Engineer: The target is the phage ABA sandwich domain-containing protein: MTDRELLELAAKAAGIEVWPGIGVQSHMLFTRSAKSGYDGRVTGVEWNPLTDDGDALRLAVALRMEIDHNHPSDETPWVSVRAHPMRMCAVEDFEDECQRTAATRHAIVRTAAAIGETMQ

The starting design is a 74-residue minibinder: GNKMEYKVTLIKFRVYPLKKEDGKDWVEVVMIFRIKSENEKKHLVITPIMTKEEAKEVIKALKKAGFNVKGVNV

Structure prediction before any mutation:
Amino acid sequence: MTDRELLELAAKAAGIEVWPGIGVQSHMLFTRSAKSGYDGRVTGVEWNPLTDDGDALRLAVALRMEIDHNHPSDETPWVSVRAHPMRMCAVEDFEDECQRTAATRHAIVRTAAAIGETMQ
Amino acid sequence: GNKMEYKVTLIKFRVYPLKKEDGKDWVEVVMIFRIKSENEKKHLVITPIMTKEEAKEVIKALKKAGFNVKGVNV
């Protein structure tokens, strides 16, 4: 499954309206800016919880996700993300603590995408 | 022939209380196993609902089978 497909499914799960960019931005997804409508125009901002902490946090909050981590004494680091009502869960293993934030974003998106796949 | 050898590790065990019902303490038990071989790594996620007493028996069984069940007091 491509990143684009994951992101579209994740947006579907959270009820977030997204649309593709145009031209060189055709691989990107956009969502309605918080500033839309100040001058009567709708403006888009990129939406990507795989790369943006704010987008990831808002996605996890929207779906009331549990984020859980290995104990410091565990031999290998992992993160798990769960959306309880749907019992969807994604687990990411990684090697280096510097990877934990990106692994967490990825697990959030995978969990949301799994919910999105179940929707009609 | 080449035989696949798998290492199964219990990486997460959590017990979440649910509403009391029918005079029983119901819980959701979340178990995540990592299944690893030379060629693959995958996770098995199991989230059964059971009574608190049943969860205690699951913990005992897992420990008897050699799994490390950390940080759980039911």

Where does it sit?

Analyst: Its strands lie against the target's strands and adjoining loops. The target offers acidic E66, D68, D74 and D93, basic R82 and R87, and nonpolar surface at W78, C89 and V91. Every structure and outcome here is computed rather than measured.

Engineer: The first step is I to L at position 49. If built, would that variant beat the starting design?

Analyst: Probably not; they are predicted to be even. Binder I49 only grazes target R87, and leucine finds no lasting contact, so little seems to be at stake. The starting design remains the current lead.

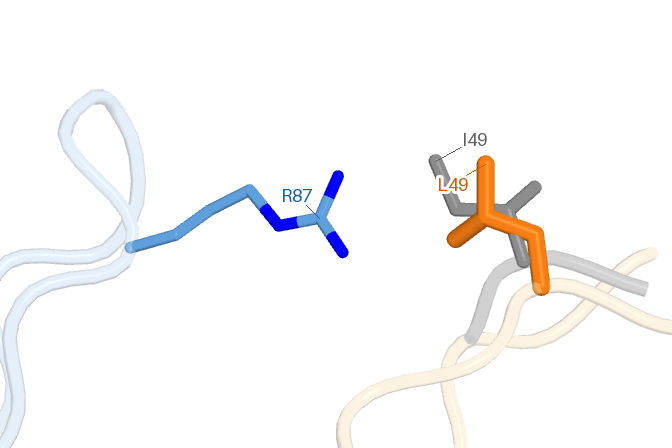
I to L at position 49 near target R87, with the old side chain gray, the new one orange and target residues blue. In every panel, a dashed line is a polar contact in that particular model; the text goes by what most predictions agree on, which may be fewer bonds.

Engineer: What's the verdict on I to W at position 11, K to L at 12, E to Q at 28 and I to P at 32?

Analyst: Unfavorable: weaker predicted binding. In the lead, I11 and I32 rest on target W78 and V91, K12 pairs with target E66 and D68, and E28 with target R82 and R87. The variant cannot be placed reliably. Lost charges or a proline disrupting a strand could be responsible, but no mutation is isolated.

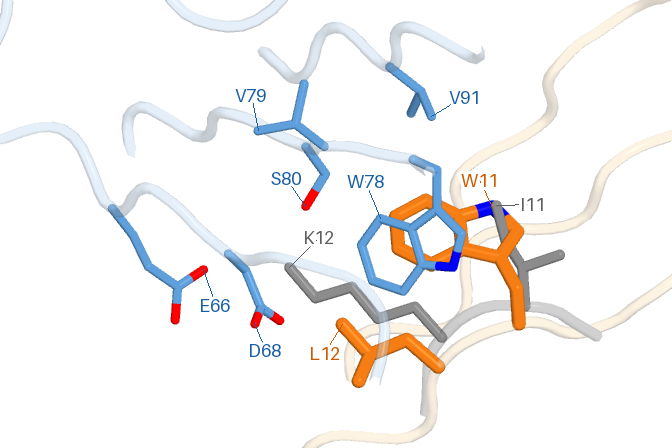
K to L at position 12 and I to W at 11, laid onto the earlier pose near target E66, D68 and W78.

Engineer: Does H to Y at position 43 make the binder hold on more tightly?

Analyst: Seemingly not; its modelled grip loosens. Binder H43, on the third strand, lies against target V91 and hydrogen-bonds to D93. Tyrosine touches both but lacks that bond, and binder R34 loses its salt bridge to D93. The larger ring may disturb this polar cluster.

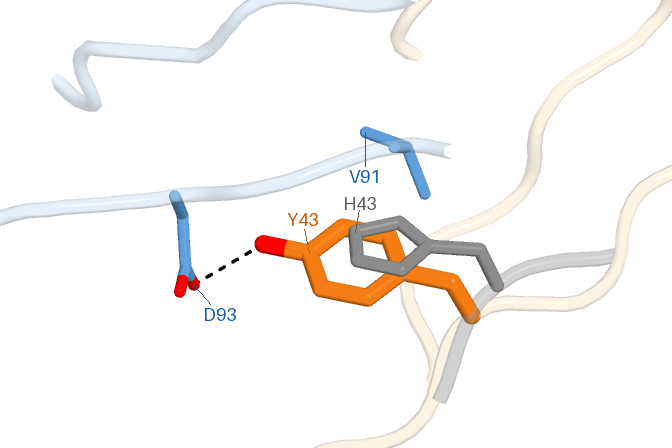
H to Y at position 43, beside target V91 and D93.

Engineer: What happens to affinity with I to L at position 11, K to E at 12, V to H at 45 and K to E at 70?

Analyst: Predicted affinity falls sharply, and no dependable placement emerges. Binder K12 and K70 form salt bridges with target acids, the latter with D74, so glutamates there plausibly repel. Histidine also replaces the valine against target C89, and the effects cannot be separated.

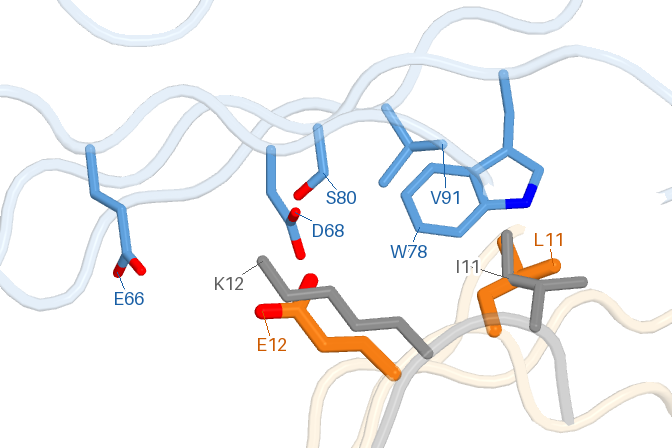
K to E at position 12 and I to L at 11, with target E66, D68 and W78.

Engineer: Would a variant with K to I at position 12, E to F at 28, K to E at 41 and I to R at 49 beat the current lead?

Analyst: Probably not; it is expected to fall short. The binder shifts. Its I12 meets target W78 and V91 in place of lysine's charge pairs, F28 and R49 find no stable partner, and position 41 leaves target D93 for R110. Binder Y16 also loses target E66. The new contacts apparently don't repay those losses.

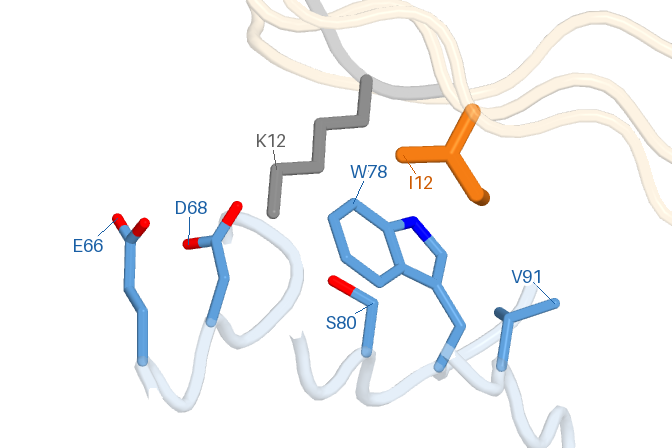
K to I at position 12, with target E66, D68, W78 and V91.

Engineer: What's the verdict on Y to V at position 16, R to K at 34, H to L at 43 and T to S at 47?

Analyst: Unfavorable: computed binding weakens. Binder V16 gives up the hydrogen bond to target E66. K34 keeps the salt bridge to target D93 but loses T76, and L43 touches D93 without bonding to it. S47 gains a backbone hydrogen bond with target R87, seemingly too little to offset the lost polar contacts.

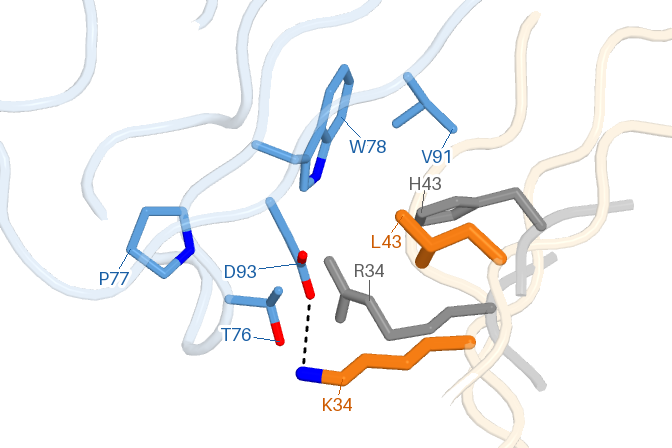
R to K at position 34 and H to L at 43, near target T76, V91 and D93.

Engineer: Does T to F at position 47, with I to N at 49, give a tighter hold?

Analyst: Seemingly yes, by prediction, and this becomes the current lead. Binder T47 only brushes target R82 and R87, whereas phenylalanine lies against both, and aromatic rings suit arginine's flat, charged end. N49 has no persistent contact here, so F47 is the likelier contributor, though neither is tested alone.

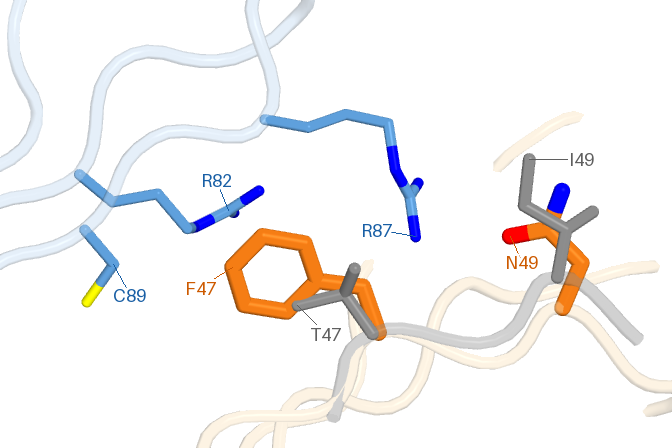
T to F at position 47 and I to N at 49, with target R82, R87 and C89.

Engineer: What happens to affinity with K to R at position 70?

Analyst: Predicted affinity holds steady. Either side chain reaches from the binder's fourth strand to pair with target D74, suggesting that the positive charge is what counts. The lead keeps lysine.

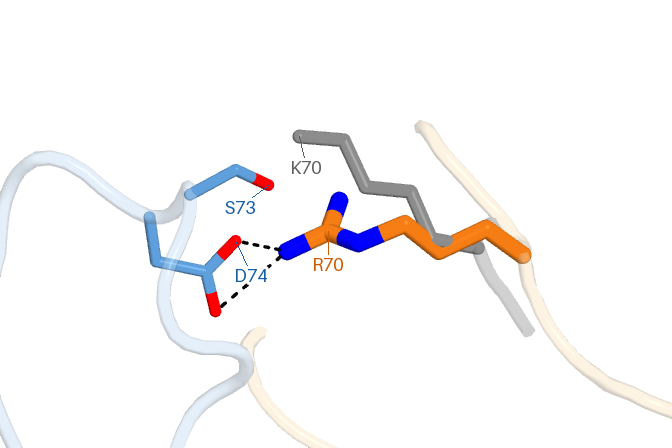
K to R at position 70, beside target S73 and D74.

Engineer: Assuming I to L at position 11 were built, would it beat the current lead?

Analyst: Most likely, yes; modelled binding improves, and the mutation is carried forward. Both residues lean on target W78 and make a backbone hydrogen bond with it. Leucine also reaches target T76, although binder R34 loses its bond there. Branching farther from the backbone may fit this spot better.

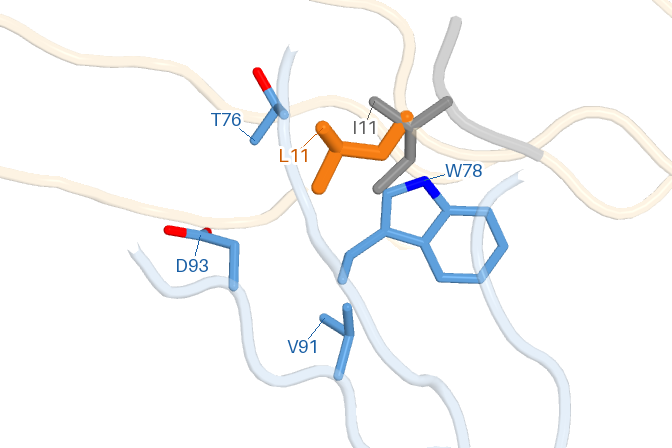
I to L at position 11, with target T76 and W78.

Engineer: What's the verdict on K to L at position 12 with R to K at 14?

Analyst: Indifferent: no real predicted change, so the lead stays. On the first strand, L12 still touches target D68 and W78 but gives up lysine's salt bridge and its hydrogen bond to target S80. K14 pairs with target E66 as well as D68, while losing arginine's bond to the backbone of target H69. Gains and losses appear to cancel.

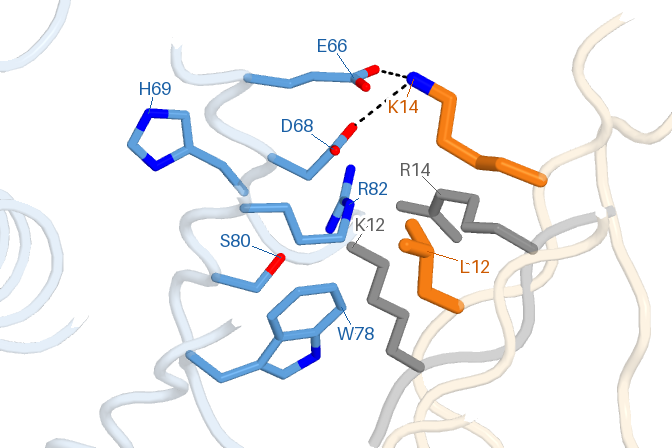
K to L at position 12 and R to K at 14, near target E66, D68, H69 and W78.

Engineer: Does V to T at position 58 tighten the grip?

Analyst: Seemingly not; the predicted grip loosens greatly. V58 sits in the binder's helix with no regular target contact, and the variant has no trustworthy pose. Contacts don't explain this; perhaps a polar hydroxyl unsettles the fold behind the binding strands.

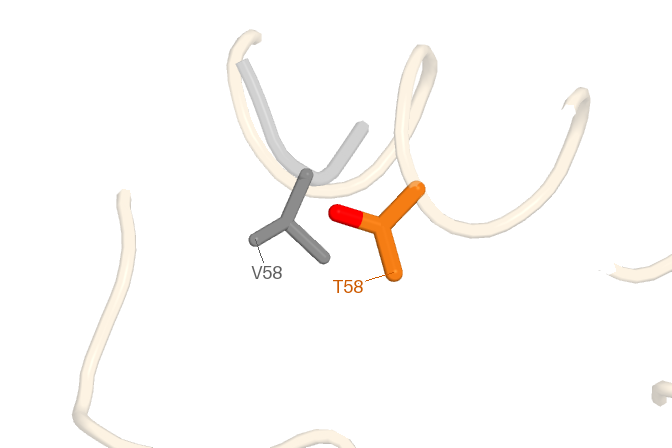
V to T at position 58, with no target residue close enough to draw.

Engineer: What happens to affinity with E to Q at position 28?

Analyst: Computed affinity drops steeply. Binder E28, on the second strand, forms salt bridges with target R82 and R87. Glutamine is similar in size but neutral, and hardly engages either, which points to the charge as the important feature. Binder L11 also loses its backbone bond with target W78.

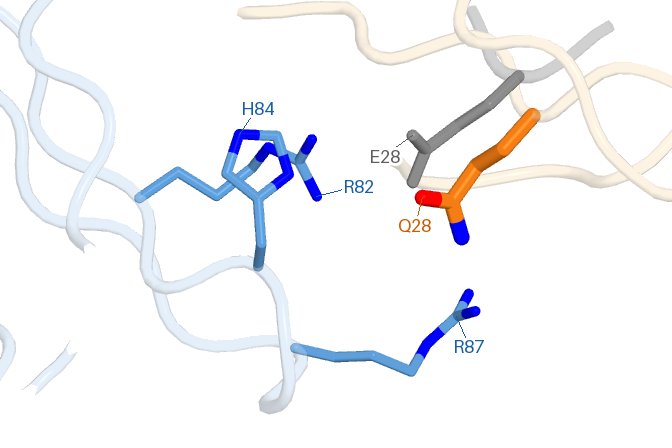
E to Q at position 28, with target R82, H84 and R87.

Engineer: Would K to L at position 12, R to K at 14, P to A at 48 and K to R at 70 together beat the current lead?

Analyst: Most likely, yes; predicted binding is stronger, and all four are kept. Binder L12 rests on target D68 and W78, K14 pairs with target E66 and D68, and R70 holds target D74 while trading a bond to S73 for contact with H71. Binder K7 gains a salt bridge to target E75, and target R82 loses its pairing with E28 but meets F47.

Position 48 has no steady hold on the target as either residue. Since the other mutations make no real difference in earlier steps, alanine may help by relaxing the strand beside F47, but the combination could equally be responsible.

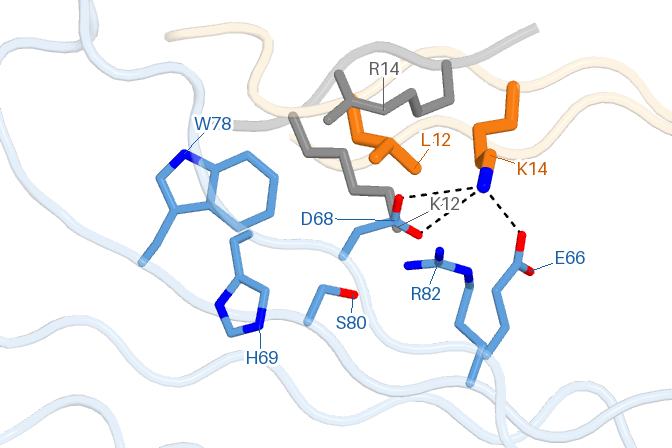
K to L at position 12 and R to K at 14, with target E66, D68, W78 and R82.

Engineer: What's the verdict on R to E at position 34?

Analyst: Unfavorable: weaker binding is expected. Binder R34 hydrogen-bonds to target T76 and pairs with D93. Glutamate loses both and puts a negative charge beside that aspartate, probably turning attraction into repulsion.

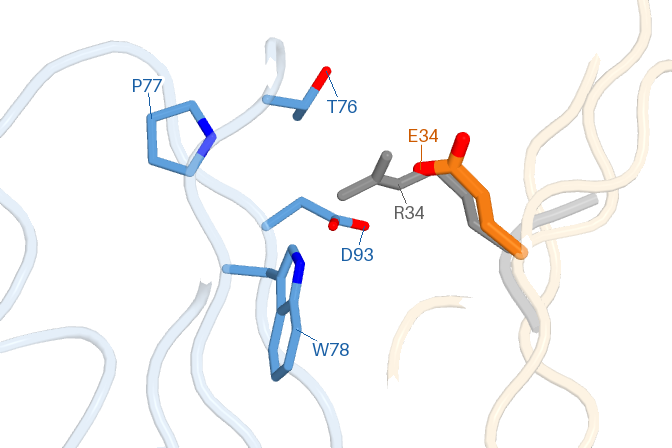
R to E at position 34, near target T76 and D93.

Engineer: Does L to N at position 12, with F to I at 47, make it hold on more tightly?

Analyst: Seemingly not; the modelled hold is far weaker. Binder F47 spans target R82, H84, R87 and C89, while isoleucine reaches only R87. N12 stays against target W78 and hydrogen-bonds to D68. Losing the broad ring looks the likelier cause, though both change together.

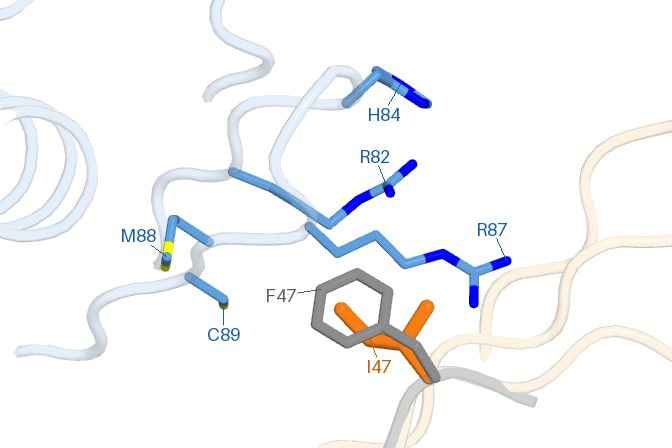
F to I at position 47, with target R82, H84, R87 and C89.

Engineer: What happens to affinity with K to N at position 3 and K to E at 36?

Analyst: It is predicted to stay level, and the lead is unchanged. Neither position, in a loop and the second strand respectively, engages the target steadily before or after. Binder K41 loses its salt bridge to target D93 at no evident cost.

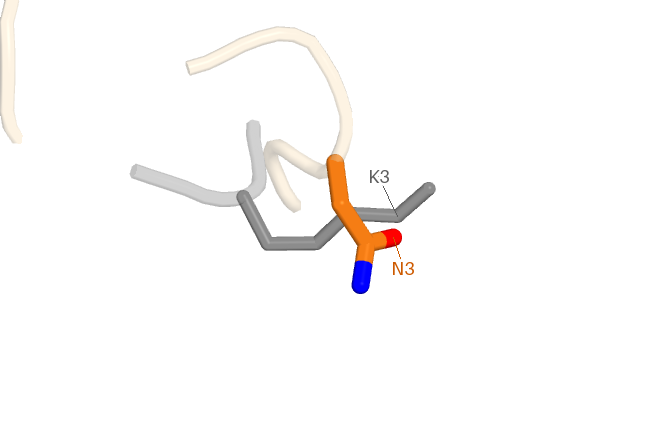
K to N at position 3, with no target residue near enough to show.

Engineer: If built, would L to I at position 11, W to Y at 26, V to I at 30 and H to Y at 43 beat the current lead?

Analyst: Probably not; it is predicted to fall far short. Binder I11 still meets target W78, Y26 remains uninvolved, I30 gains target R82, and Y43 keeps target V91 and the bond to D93. Elsewhere, binder R34 loses its pairing with D93, and F47 loses target H84. Earlier steps also disfavor I11 and Y43, but the local contacts don't explain so large a drop.

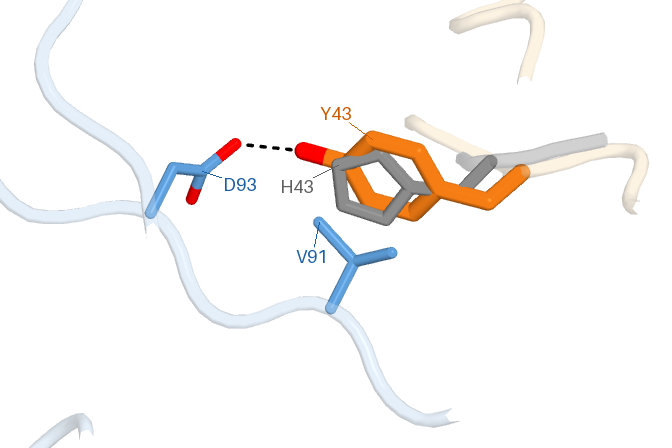
H to Y at position 43, with target V91 and D93.

Engineer: Which design is best overall?

Analyst: The one carrying L11, L12, K14, F47, A48, N49 and R70, with a confidently modelled interface and far better predicted binding than the start: GNKMEYKVTLLLFKVYPLKKEDGKDWVEVVMIFRIKSENEKKHLVIFANMTKEEAKEVIKALKKAGFNVRGVNV

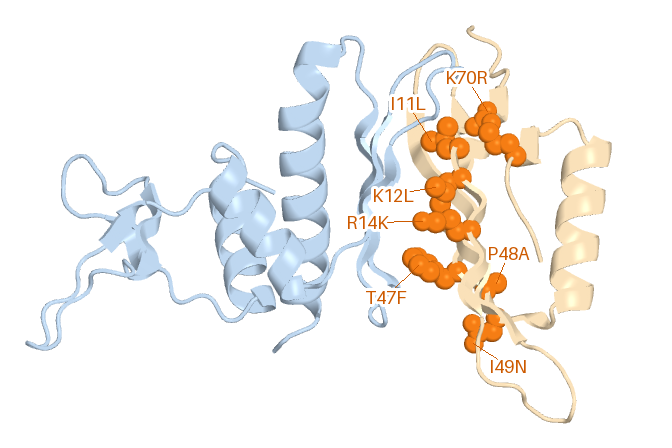
The final complex, with the target pale blue, the binder pale orange and side chains that differ from the start as orange spheres.

Engineer: What does this target want from a binder?

Analyst: The predictions favor nonpolar contacts bordered by matched charges. Target R82 and R87 suit an aromatic ring at binder position 47 and an acid at 28. Positive side chains at 14, 34 and 70 complement the target's E66 and D68, its D93, and its D74, respectively. Leucine suits position 11 against target W78, and works at 12 alongside K14. Binder I32 and V45 cover target V91 and C89, while Y16 and H43 hydrogen-bond to target E66 and D93.

The predictions disfavor neutralizing position 28, placing acids opposite the target's acids, tyrosine at 43, and polar threonine at 58, even though that helix position lies outside the interface.